Student: The target is a PIN domain nuclease from Spirochaetota: MNLILDTHIILWWMDDSDLLPKRYHRAISDINNICFVSAASIWEISIKSSIGKLDIPDNYMEVLFDQNFKELPISWQHTDRVRSLPMYHKDPFDRLLIVQAIVENLTLLSVDKIISEYNVDILAV
The starting binder is a nanobody, numbered sequentially along its chain: QVQLQESGGGLVQAGGSLRLSCAASGNITSSDAMGWYRQAPGKEREFVAGIYQEYETYADSVKGRFTISRDNAKNTVYLQMNSLKPEDTAVYYCAALLSSNFRKYWGQGTQVTVSS
What does the site look like?

Tutor: Target helices supply H8, L11, W12, M14, D15, K22, K48 and K113, while loops supply S17 to P21, K53 to P57, V111 and D112. The binder meets them with its CDR loops and some framework. All structures and binding effects here are computed, so experiments could disagree.

Student: Could S100G cost the binder some of its grip?

Tutor: No, the predicted grip tightens, making this the running best. In CDR3, S100 lies against target K53 and shares a backbone hydrogen bond with D55. Glycine only grazes target L11, L54 and D55. Contacts don't explain the gain, though glycine may let the loop settle more comfortably.

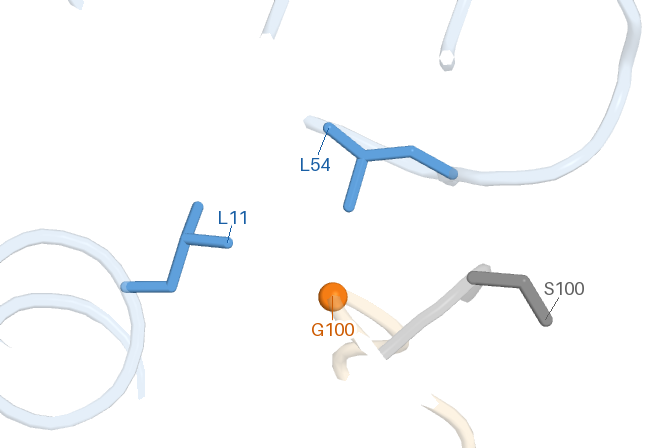
S100G near target L11 and L54, with the old binder overlaid on the new pose, the old side chain gray, the new residue orange and the target blue. Only one of the repeated predictions is pictured each time, with dashes for its possible hydrogen bonds; a bond that most other predictions lack is treated as absent in the text.

Student: Is the S99T variant a downgrade from the running best?

Tutor: No, it is predicted to be a lateral move, so serine stays. This CDR3 position trades a hydrogen bond to target H8 for packing against H8 and L11, perhaps an even exchange.

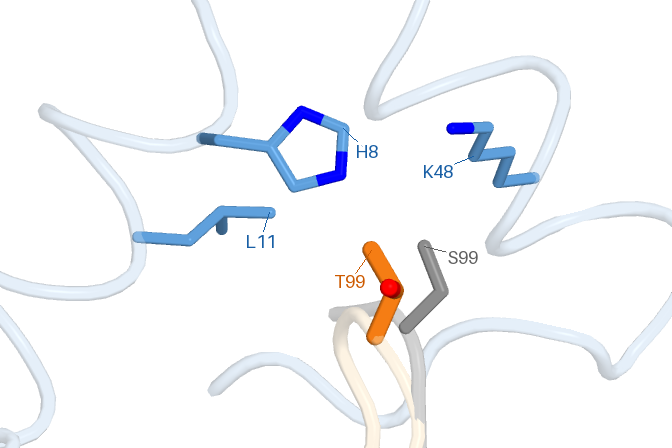
S99T beside target H8, L11 and K48.

Student: Say we engineer in Y52K/F102Y. Gain, loss or no real change?

Tutor: A large predicted loss. In CDR2, Y52 hydrogen-bonds to target H8 and packs against H8, W12 and V111; lysine loses the bond and V111. In CDR3, F102 touches target M14, D15, I56 and P57, while tyrosine keeps only D15. Both add polarity against largely nonpolar surfaces, so either could be responsible.

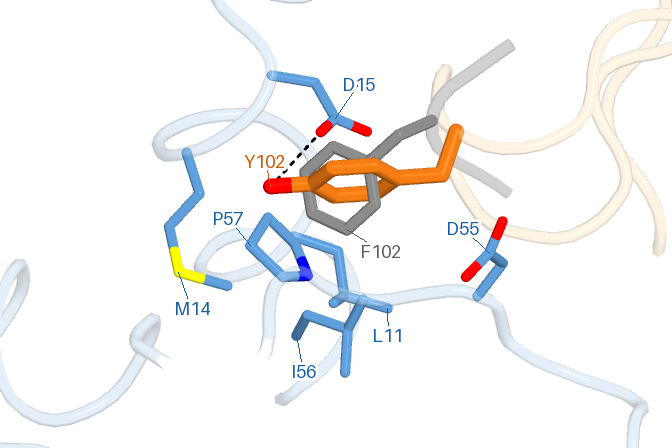
F102Y among target L11, M14, D15, I56 and P57.

Student: Does L97I raise, lower or preserve binding?

Tutor: It preserves predicted binding, and leucine stays. Both isomers rest on target L19 from CDR3, so the branching seems unimportant.

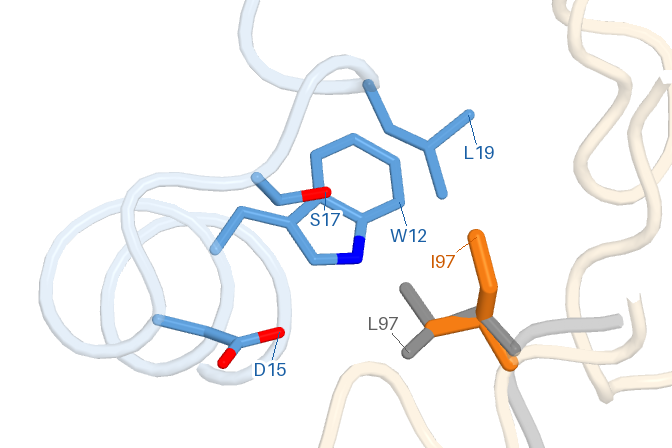
L97I near target W12, D15 and L19.

Student: Could Y52A/N101Q/F102Q weaken the grip?

Tutor: Yes, the predicted grip loosens greatly, and the binder cannot be placed reliably. Binder N101 only skims target L54 and D55 beforehand, so removing both aromatic rings is the likelier cause, though no substitution is isolated.

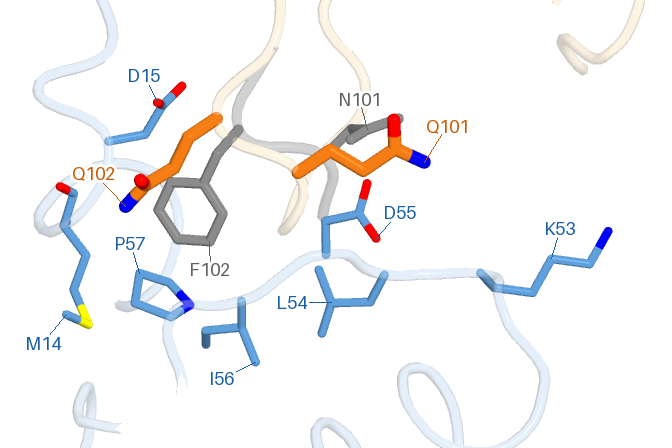
N101Q/F102Q overlaid on the earlier pose, near target M14, D15, D55 and P57.

Student: Should Y55H count as a downgrade?

Tutor: Yes, a predicted downgrade. In CDR2, histidine keeps tyrosine's packing on target W12, P21 and V111 and its hydrogen bond to the L19 backbone. However, framework Y37 stops packing against target D18. The smaller, more polar ring may seat the binder less well.

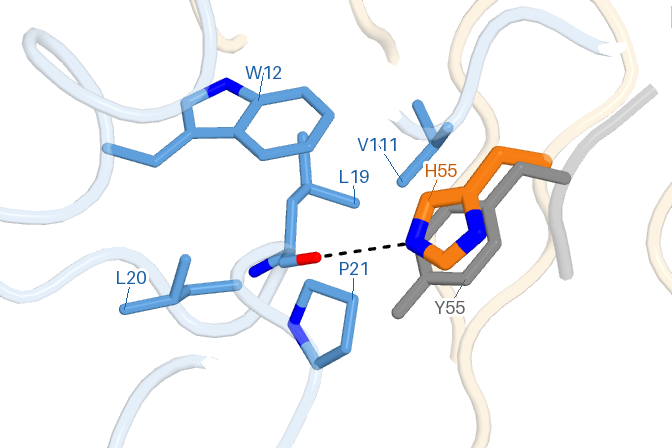
Y55H beside target W12, L19, P21 and V111.

Student: Suppose we make Y52F/S99D. Gain, loss or neither?

Tutor: A predicted gain, and the new running best. F52 gives up the hydrogen bond to target H8 but still packs against H8, W12 and V111. D99 keeps serine's bond to H8, adds one to target W12 and touches L11. A carboxylate suits those ring NH donors, but the credit cannot be divided between the substitutions.

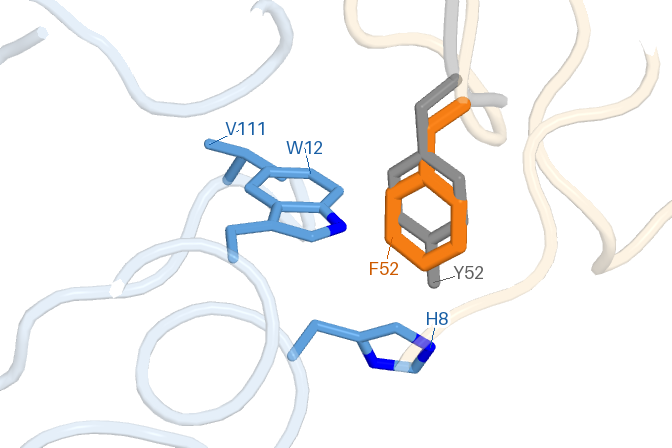
Y52F against target H8, W12 and V111.

Student: Does N101G raise, lower or preserve binding?

Tutor: Predicted binding holds steady, and asparagine stays. Light contact with target L54 and D55 gives way to light contact with D15, suggesting this side chain contributes little at this stage.

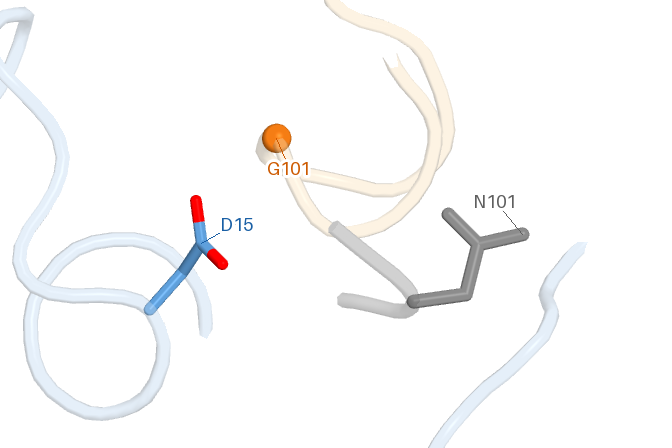
N101G near target D15, with the old binder overlaid on the new pose.

Student: Might T57V cost some grip?

Tutor: No, the modelled grip stays as before, so the running best stands. The similarly shaped threonine and valine both press on target L19 from CDR2, and the hydroxyl appears dispensable.

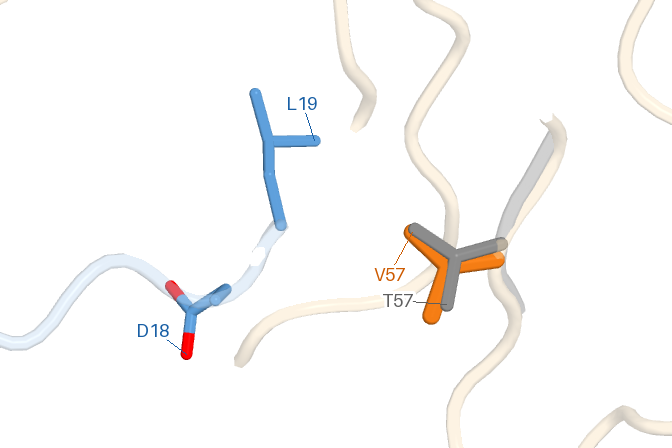
T57V beside target D18 and L19.

Student: Would Y55W be a step down?

Tutor: No, essentially a sideways step in the predictions, so tyrosine stays. Tryptophan keeps the packing and the bond to the target L19 backbone, and also reaches target V125. Binder K63, however, approaches target K22, and their repulsion may offset the extra contact.

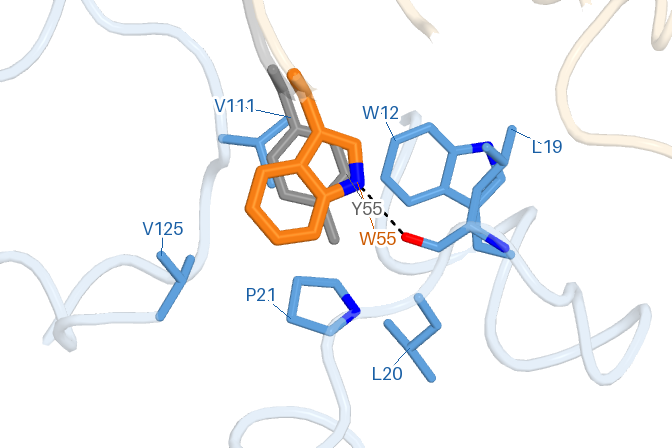
Y55W among target W12, L19, P21, V111 and V125.

Student: Say we introduce S31N/T57V/L97Q. What happens to binding?

Tutor: A predicted gain, and this becomes the running best. In CDR1, N31 brushes target H8, where serine has no consistent contact. V57 still packs on target L19, while Q97 leaves L19 to hydrogen-bond with target D15. Binder N101 also gains a bond to the target K53 backbone. Since T57V alone is neutral, the new polar contacts are a plausible explanation, although L97Q is not isolated.

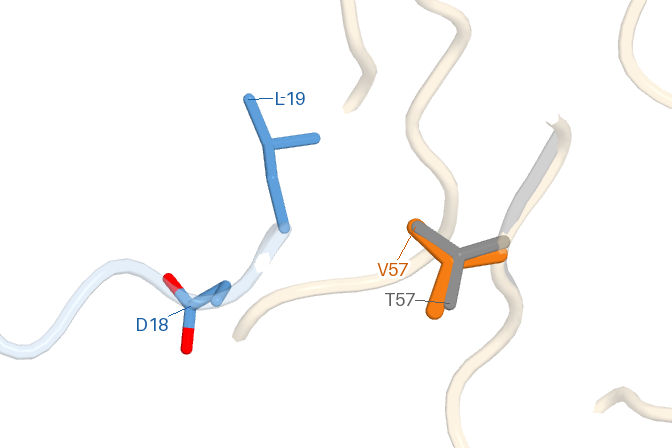
T57V near target D18 and L19.

Student: Does Q53S/F102A raise, lower or preserve binding?

Tutor: It sharply lowers predicted binding. In CDR2, serine loses glutamine's faint contact with target D112. F102 now covers target L11, M14, D15 and P57, and alanine reaches only D15. Uncovering that hydrophobic patch probably matters more.

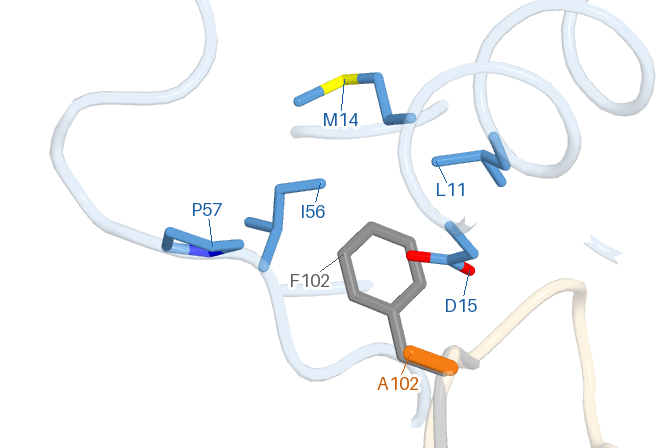
F102A near target L11, M14, D15 and P57.

Student: Could G50V/N101M/K104R loosen the grip?

Tutor: Yes, the predicted grip loosens severely, with no trustworthy pose. In CDR2, G50 sits just off target L19, where valine may not fit. Methionine cannot replace the hydrogen bonding of an amide at N101, which by now bonds to the target K53 and D55 backbone and packs on L54. Binder K104 has no consistent contact to lose. The cause remains uncertain.

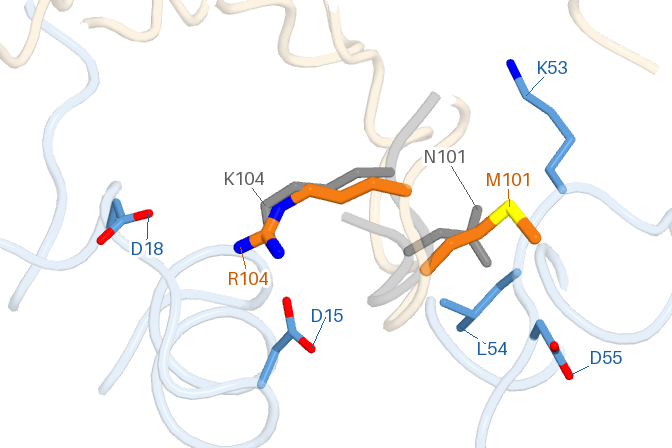
N101M/K104R with target D15, D18, K53, L54 and D55.

Student: Is Q97K a downgrade from the running best?

Tutor: Yes, a large predicted downgrade, even though the hydrogen bond to target D15 becomes a salt bridge. The contacts alone don't explain it. Leucine, isoleucine and glutamine are all tolerated here, so shielding a charge from water may cost more than the bridge repays.

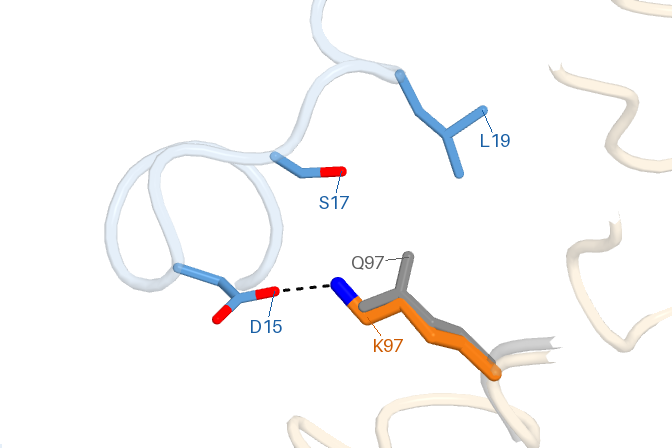
Q97K beside target D15, S17 and L19.

Student: Suppose we build G50K/V57I. Gain, loss or no real change?

Tutor: A heavy predicted loss, with no dependable placement of the binder. Both positions face target L19. Isoleucine adds little bulk, whereas lysine puts a long, charged chain where glycine has none. Crowding at position 50 would fit both variants that replace it, but neither changes it alone.

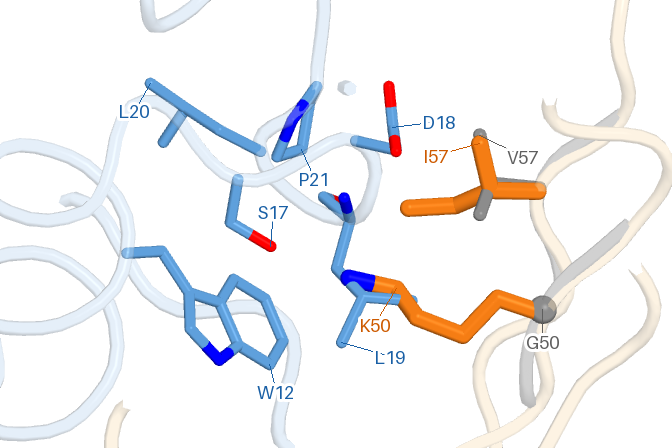
G50K/V57I overlaid on the earlier pose, near target W12, D18 and L19.

Student: Does Q53R/Y55F/F102N raise, lower or preserve binding?

Tutor: It lowers predicted binding greatly. R53 gains a salt bridge with target D112. F55 keeps target P21 and V111 and reaches V125, but loses W12 and the bond to the L19 backbone. N102 touches only target D15, and binder N101 loses its bonds to the target backbone. Together these losses seem to outweigh the bridge.

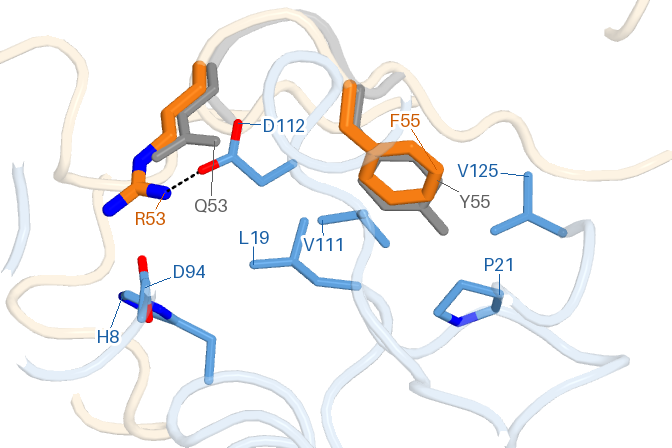
Q53R/Y55F near target L19, P21, V111, D112 and V125.

Student: Could F52L/E54L/Y55L cost the binder some grip?

Tutor: Yes, the predicted grip is far weaker, and the pose becomes uncertain. The substitutions remove both CDR2 rings around target W12 and V111, along with the glutamate against target K113. Leucine is hydrophobic but lacks a flat face and tyrosine's hydroxyl, so shape and hydrogen bonding may both suffer.

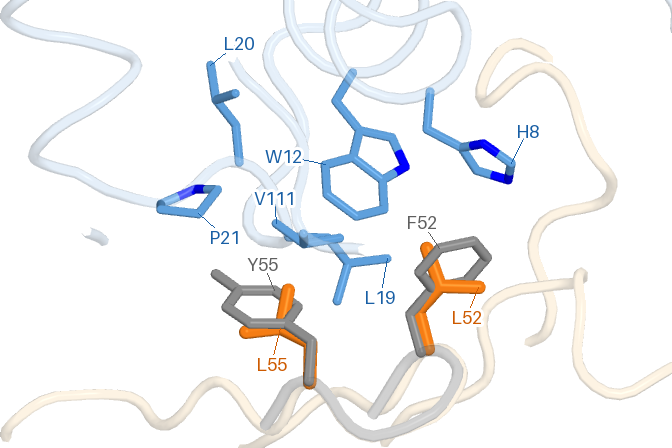
F52L/Y55L near target H8, W12, P21 and V111.

Student: Which design is best overall?

Tutor: The one carrying S31N/Y52F/T57V/L97Q/S99D/S100G, predicted to bind far better than the start, with a confidently modelled interface: QVQLQESGGGLVQAGGSLRLSCAASGNITSNDAMGWYRQAPGKEREFVAGIFQEYEVYADSVKGRFTISRDNAKNTVYLQMNSLKPEDTAVYYCAAQLDGNFRKYWGQGTQVTVSS

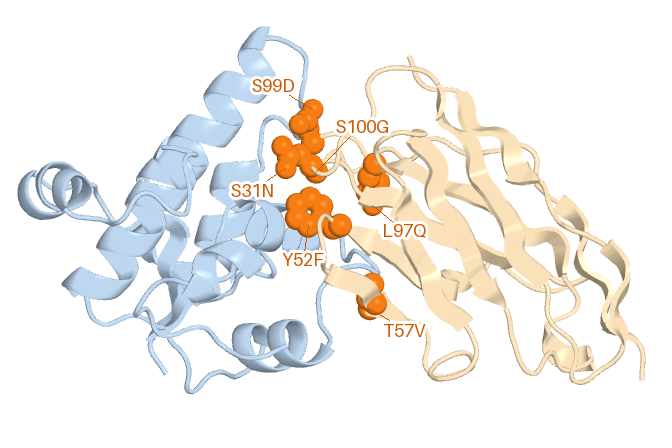
The final complex, target pale blue and binder pale orange, with side chains that differ from the start as orange spheres.

Student: So what does this target want from a binder?

Tutor: The predictions favor aromatic anchors: F52 against target H8, W12 and V111; tyrosine or tryptophan at 55, covering target W12 and P21 and bonding to the L19 backbone; and F102 on target L11, M14 and P57. Every variant replacing F102 fares far worse, though always alongside other substitutions.

Around these, they favor neutral amides, with Q97 bonding to target D15 and N101 to the target K53 and D55 backbone. Glycine suits binder position 100, D99 arrives in an improved variant, and threonine or valine serves at 57. The binder also retains Y37 and F47 on target D18, D60 paired with target K22, and E54 against target K113.

The predictions argue against lysine at 97, histidine at 55, stripping the aromatic rings and, less certainly, bulk at 50. A new salt bridge is no guarantee of a gain.